Our target is a DNA-binding protein of the MmcQ/YjbR family from a Chloroflexota bacterium, or possibly one domain of it. The site is made mostly of loops, along with the N-terminal stretch and the start of a helix. The binder is a nanobody, numbered sequentially rather than by an antibody scheme. Every structure and every effect on binding here is a computational prediction, not a measurement.

The target sequence is: MPEFTHDPEMEPVLDNLMAGMPHVTKGKMFGYPGYKVNGKLAVGLFDVGLTAKVGAEKAQEVIGQPGVQAFEPMPGRVWKDWVHIVEDNLDDYAKHRALYEFAVQYVAENG

The starting nanobody is: EVQLVESGGGLVQAGGSLRLSCVASGIGANTKYMAWYRQPPGNERDWVATILRERTFYADSVKGRFTVSRDNAKNTLYLQMNSLEPEDTATYYCWDLRKRIWGQGTLVTVSS

The two are predicted to dock like this:
């Protein structure tokens, strides 16, 4: 396993963004901190930035917007229900709050 | 599309130094979120170092000997390797953490 998993400074950023979200529980998936709904990850950290499960239709709509790209955790394998959010400034992750909220709702409804 | 090209590898005696370069090119290329990996002959690819904007992280095996840096004007990531030992022999790859792409690799051979 690689010794590097994620930027520790991103964990407080994630916690702040998810504060007050209904029905979420903090947990981990493959060593990455994240927030789950009904035991399933909705928003989490990755090597860089955040991931959010929004479903394929929403992902297709938003991929290409500034800071929002396809999520490809392994070479050659795109997870179509997910987006990968990367910002240069930590304060800019808050700009995507609607996507985090959408992900929580999506996972609550679709698992 | 973003492309990564490593250079600077070669043959060096133990105790010596090398500086590797990784030039990022193409639309959307930058060196803000990058890593170095290495693949020793006959072995798996091992993590070496990561740079996330201004923060750097190193594998225990290279701490104090290797330094990652970048030149934003040239879209170039560097790996300064000092106090090289035969165990550092490997093909070195840069990895773009955002785009999830590898460079072609550059071979470093450290002789005793």
């Amino acid at each position: 396993m690689p010794e590097f998993t994620h930027d520790p400074e991103m964990e407080p950023v994630l916690d702040n963004l998810m504060a007050g979200m209904p029905h979420v529980t903090k947990g981990k998936m493959f060593g990455y901190p994240g927030y789950k709904v009904n035991g399933k990850l909705a928003v989490g950290l990755f090597d860089v930035g955040l991931t959010a499960k929004v479903g394929a239709e929403k992902a297709q709509e938003v991929i290409g917007q500034p800071g929002v790209q396809a999520f490809e955790p392994m070479p050659g394998r795109v997870w179509k229900d997910w987006v990968h959010i990367v910002e240069d400034n930590l304060d800019d992750y808050a700009k995507h709050r609607a996507l985090y909220e959408f992900a929580v709702q999506y996972v609550a409804e679709n698992g | 599309e973003v492309q990564l090209v490593e250079s600077g590898g070669g043959l060096v005696q133990a105790g010596g130094s090398l500086r590797l370069s990784c030039v990022a090119s193409g639309i959307g290329a930058n060196t803000k979120y990058m890593a170095w990996y290495r693949q020793p002959p006959g072995n798996e690819r091992d993590w070496v170092a990561t740079i996330l904007r201004e923060r750097t992280f190193y594998a225990d095996s290279v701490k104090g000997r290797f330094t990652v840096s970048r030149d934003n004007a040239k879209n170039t990531l560097y790996l300064q390797m000092n106090s090289l030992e035969p165990e550092d022999t490997a093909t070195y790859y840069c990895w773009d953490l955002r785009k999830r792409i590898w460079g072609q690799g550059t071979l470093v051979t450290v002789s005793s």

At the outset, the nanobody's CDR2 and nearby framework lie along the target's N-terminal stretch, CDR1 meets target V48 and D88, and CDR3 reaches target F46, D47, Q69 and V86. Swaps are always in the nanobody, and each variant is compared with the baseline, the best design so far.

We begin with L52I/R100D. In CDR2, L52 rests on target D7. In CDR3, R100 lies against target F46, forms a salt bridge with D47 and hydrogen-bonds to the E72 backbone. Predicted affinity falls sharply, and no reliable pose emerges. Putting a negative charge beside D47 is a plausible cause, though the two swaps cannot be separated.

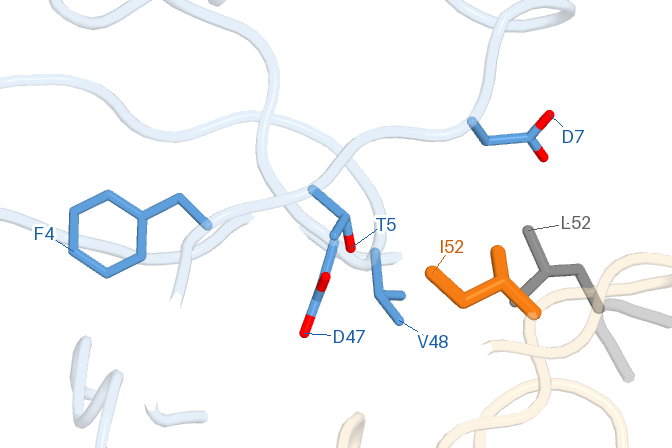
L52I near target F4, D7 and V48, with the old side chain in gray, the new one in orange and target residues in blue. Only one of the repeated predictions is pictured each time, with dashes for its possible hydrogen bonds; the discussion ignores those that don't recur across predictions.

Next comes Y33F/F57A. Y33, in CDR1, touches target V48, while F57, in CDR2, covers target F4 and P8. Predicted affinity is essentially unchanged, so the baseline stays. The pose shifts: F33 meets D7 as well as V48, and A57 keeps only F4. The R100 salt bridge goes, but new contacts, such as nanobody W95 on target P75, may compensate.

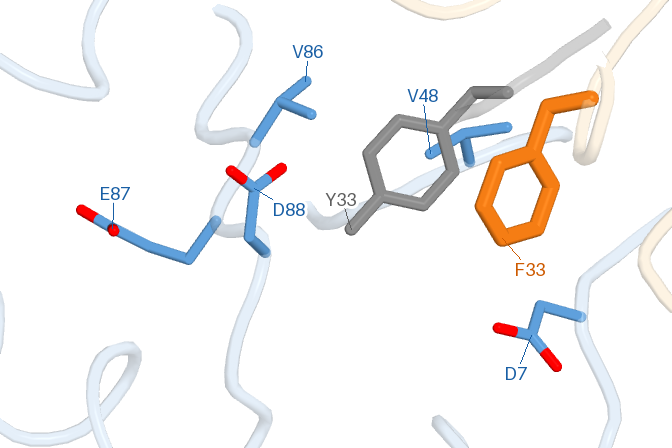
Y33F beside target D7, V48 and E87.

In Y33W/R55W/L97I, we change the tyrosine on target V48, a CDR2 arginine on target P8, and a CDR3 leucine on target D47 and V48. This variant ranks far worse. With no dependable pose to inspect, we can only suspect that the bulky tryptophans or the branched isoleucine fit poorly.

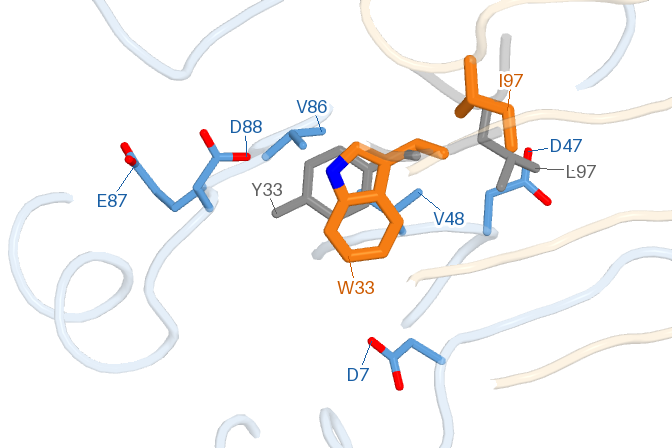
Y33W and L97I around target D47, V48 and E87.

Y33H/L97V alters the two nanobody residues that share target V48. The pair is computed to be strongly unfavorable, and the placement of the nanobody becomes uncertain. Histidine is more polar than tyrosine and valine is shorter than leucine, so V48 may lose its nonpolar cover.

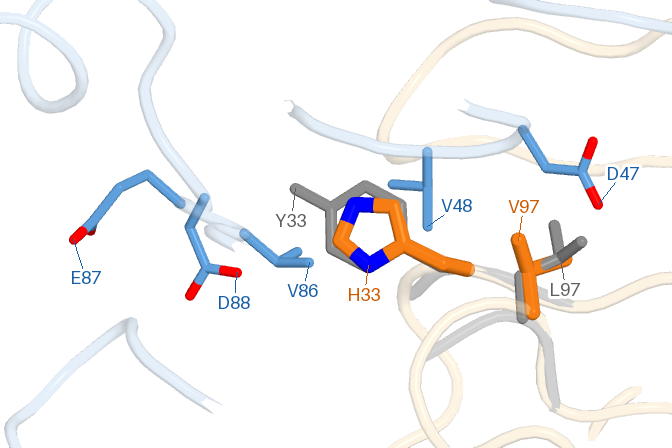
Y33H and L97V laid onto the earlier design's pose, near target D47 and V48.

Now take T50W/R53H/R100Y. In CDR2, T50 sits on target F4 and R53 has no steady partner, while R100 pairs with target D47. Predicted affinity decreases steeply, with no convincing complex. Tryptophan could crowd F4, and removing two arginines may be costly against such an acidic surface.

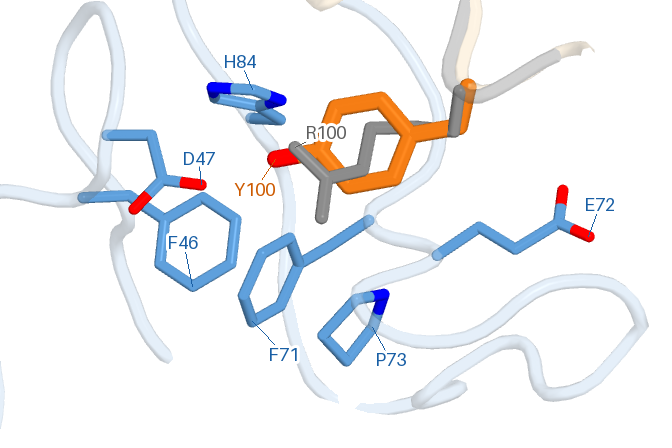
R100Y among target F46, D47, E72 and H84.

L97V/R98Q/R100M stays within CDR3. Besides L97 on target V48 and R100 on D47, it replaces R98, which leans on target V86 and makes a backbone hydrogen bond to Q69. The combination is expected to hurt badly. No pose is trustworthy, perhaps because the loop gives up positive charge and nonpolar bulk together.

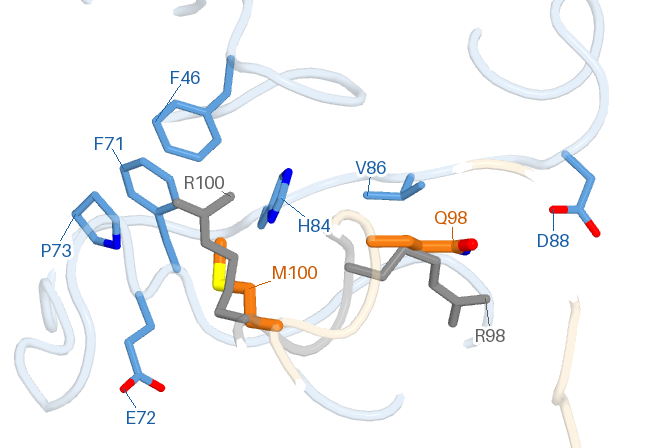
R100M and R98Q near target F46, H84, V86 and D88.

With R55Y/F57Y/L97F, the residues in question are R55 on target P8, F57 on F4 and P8, and L97 on D47 and V48. Predicted affinity rises, and this becomes the baseline. Y55 keeps P8 and adds packing and a hydrogen bond with E9. F97 keeps D47 and V48 and extends to M1. Y57 moves to target T5, and L52 leaves D7. The broad rings at 55 and 97 probably bury more surface, although we cannot divide the credit among the three swaps.

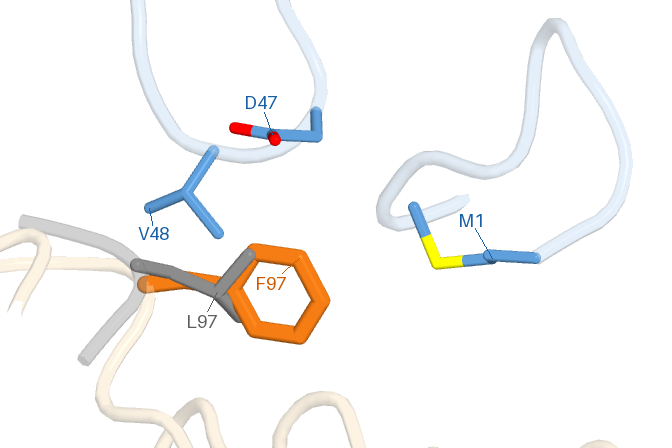
L97F beside target M1, D47 and V48.

From there we try Y33W/Y55A/R98A. Y33 is on target V48, Y55 is on P8 and E9, and R98 now has a salt bridge to D88 alongside its Q69 and V86 contacts. The variant ranks much worse and yields no credible pose. Alanine cannot supply either the tyrosine's hydrogen bond or the arginine's charge, and tryptophan at 33 may add a fitting problem.

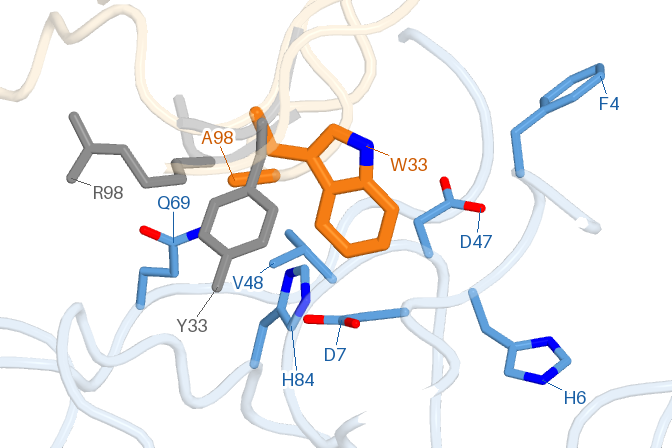
Y33W and R98A near target D7, V48, Q69 and H84.

Y57L/Y58S changes neighbors in CDR2: Y57 touches target T5, and Y58 makes no lasting contact with the target. Here predicted affinity falls a long way. L57 still meets T5, S58 remains out of contact, and L52 regains D7, but Y55 loses its hold on E9. The effect may therefore be indirect, with these residues helping to position the loop.

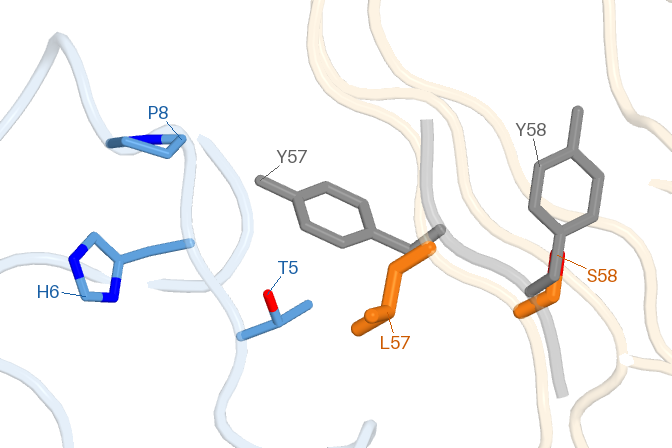
Y57L and Y58S near target T5, H6 and P8.

Consider T50I/L52I/F97Y. In this baseline, T50 touches target M1, L52 touches H6, and F97 spans M1, D47 and V48. The set is computed to be highly unfavorable, leaving the pose unresolved. Extra bulk at 50 or a buried hydroxyl at 97 could be responsible, but we have no contacts to check.

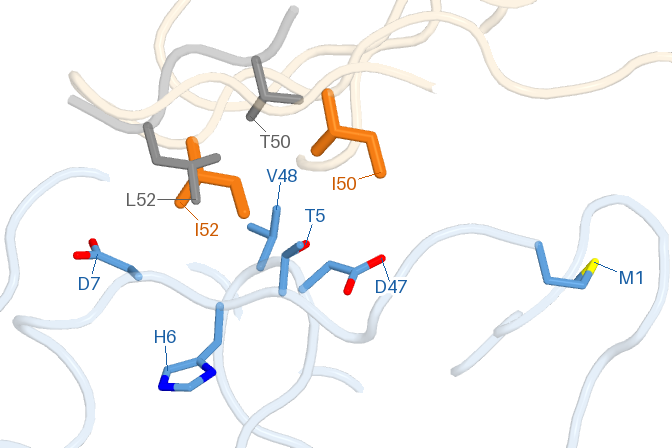
L52I and T50I near target M1, H6 and D7.

Y33A/R98K replaces the ring on target V48 and the arginine that engages Q69, V86 and D88. We see a large decrease in predicted affinity and no settled pose. Lysine retains the charge, so charge at 98 is not enough to rescue this pair. The missing ring at 33 or arginine's particular shape may be what matters.

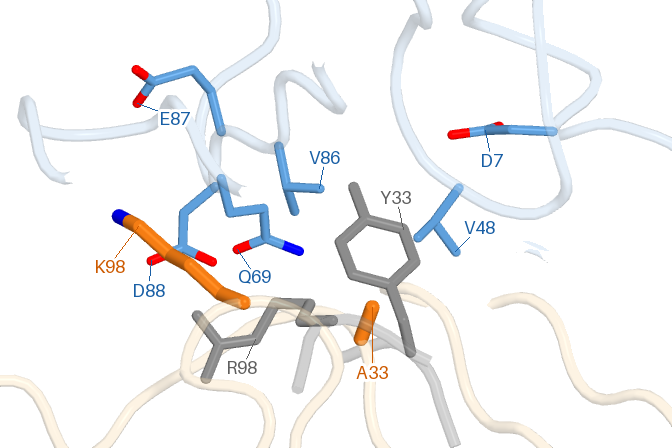
R98K and Y33A near target V48, Q69, V86 and D88.

In L52I/Y57W, both swaps are in CDR2, where L52 contacts target H6 and Y57 contacts T5. This one ranks better and takes over as the baseline. I52 lies against F4 and D7, and W57 covers F4 and P8. Nanobody T50 and W47 trade their contacts at the very tip of the target chain for F4 and E3 respectively, and Y33 gains a hydrogen bond to the E87 backbone. The likely benefit is a snug, largely nonpolar cluster around F4. L52I also appeared in two variants that ranked far worse, so either its partners caused those losses or its value depends on context.

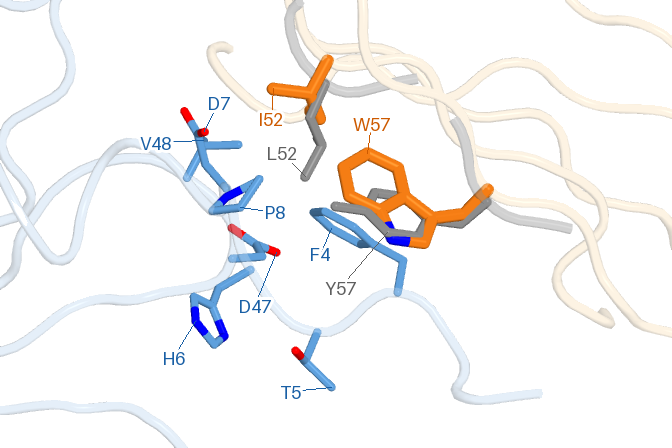
L52I and Y57W around target F4, D7 and P8.

T50M/I52M changes T50, on target F4, and I52, on F4 and D7. These swaps are expected to hurt considerably. M50 goes to P2 and T5, and M52 to H6, D7 and D47. Nanobody W57 and F97 also lose F4, and Y33 trades its hydrogen bond with E87 for one with D7. The long, flexible methionines find other partners, but apparently at the price of the cluster around F4.

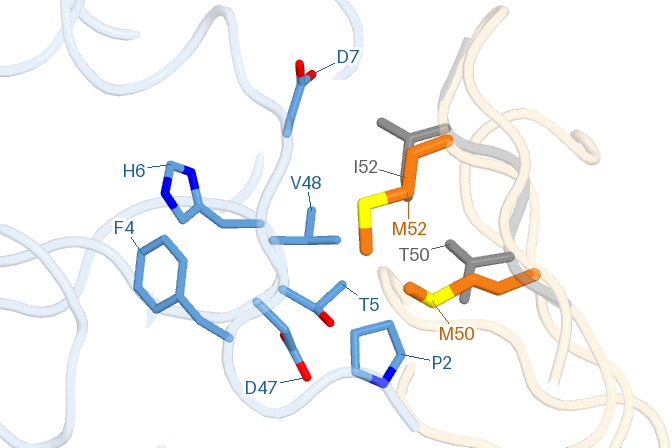
I52M and T50M near target P2, F4, H6 and D7.

Then we have Y55R/W57Y/F97L, which returns three positions to residues they held earlier. Y55 is on target P8 and E9, W57 on F4 and P8, and F97 on F4, D47 and V48. Predicted affinity decreases greatly. R55 touches only E9, Y57 only F4, and L97 only V48. R100 regains the E72 backbone, but nanobody N30 and K32 lose hydrogen bonds to target D88. Reduced aromatic coverage seems a reasonable explanation, and an arginine beside E9 does not make up for it.

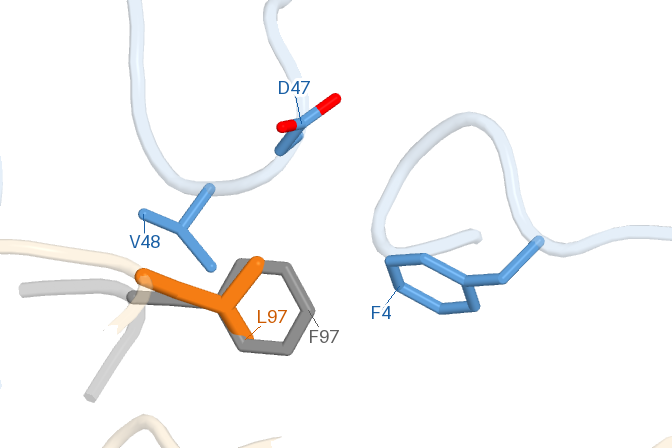
F97L beside target F4, D47 and V48.

T50V/R100Y involves the threonine on target F4 and the arginine on F46 and D47. The result ranks far worse. V50 still touches F4, while Y100 turns to E72 and H84, hydrogen-bonding to the latter. The D47 salt bridge is gone, as are the CDR1 hydrogen bonds to D88 and nanobody W47's contact with E3. Those losses probably outweigh what the tyrosine gains.

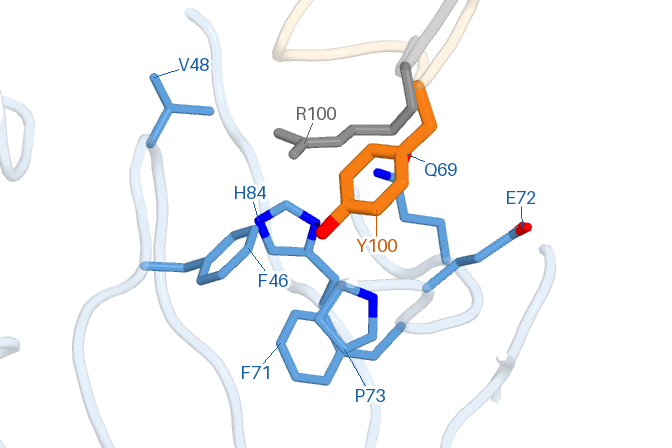
R100Y near target F46, E72 and H84.

N30M/Y55L/F97I touches all three CDRs. N30 hydrogen-bonds to target D88, Y55 holds P8 and E9, and F97 covers F4, D47 and V48. The change is computed to be very unfavorable, with no well-defined complex. These aliphatic side chains offer neither hydrogen bonds nor flat ring faces, which may explain it.

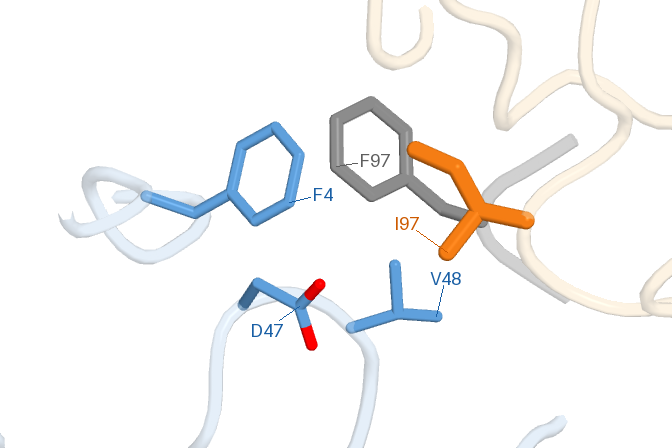
F97I beside target F4, D47 and V48.

In R53N/R100Y, we replace R53, which now forms salt bridges with target D7 and E9, and R100, which pairs with D47. Predicted affinity falls heavily, and the nanobody has no reliable placement. The simplest reading is that neutral residues leave these acidic groups without their charged partners.

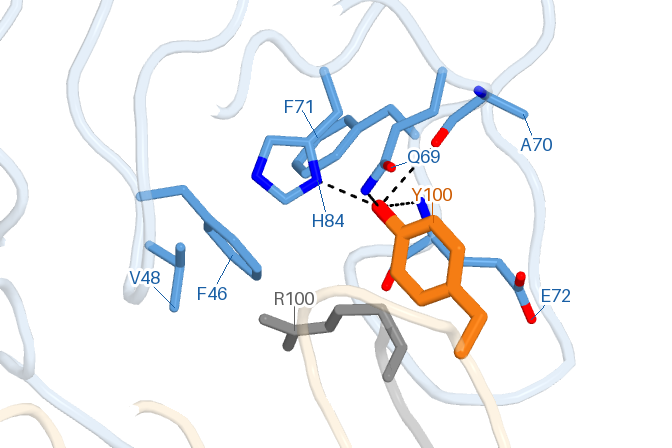
R100Y near target F46, Q69, E72 and H84.

The best design overall is therefore the L52I/Y57W variant, which differs from the start by L52I/R55Y/F57W/L97F. It ranks far better than the starting nanobody, though its predicted interface is only moderately confident.

Its sequence is: EVQLVESGGGLVQAGGSLRLSCVASGIGANTKYMAWYRQPPGNERDWVATIIREYTWYADSVKGRFTVSRDNAKNTLYLQMNSLEPEDTATYYCWDFRKRIWGQGTLVTVSS

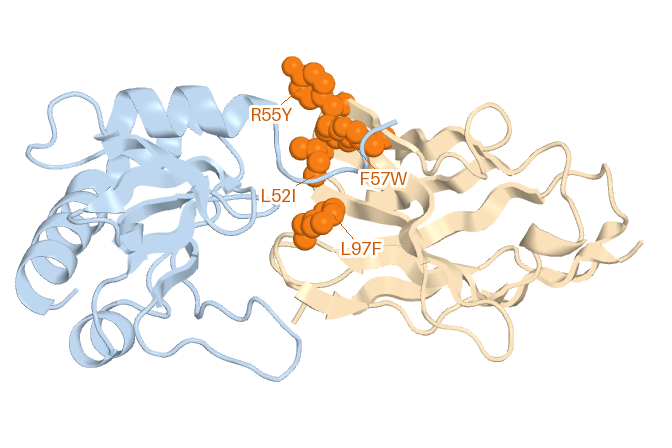
The whole final complex, with the target in pale blue, the nanobody in pale orange and the side chains that differ from the start as orange spheres.

So what does this target want? The predictions favor a close-fitting cover over target F4, P8 and V48. On the nanobody, that means tryptophan at 57 together with isoleucine at 52, phenylalanine at 97, and a small threonine at 50, beside framework W47. Tyrosine suits 55, where it can both lie on P8 and hydrogen-bond to E9. Position 33 appears to want a six-membered ring against V48, with tyrosine also reaching the E87 backbone.

Around that cover, the predictions favor partners for the target's acids: nanobody R53 for D7 and E9, R100 for D47, and R98, supported by N30 and K32, for D88. They argue against removing those arginines, placing an acid at 100, enlarging 50, putting methionines at 50 and 52, or giving up the rings at 33, 55 and 97. Since every variant combines swaps, these preferences are inferences from combinations, and none is established for a single residue alone.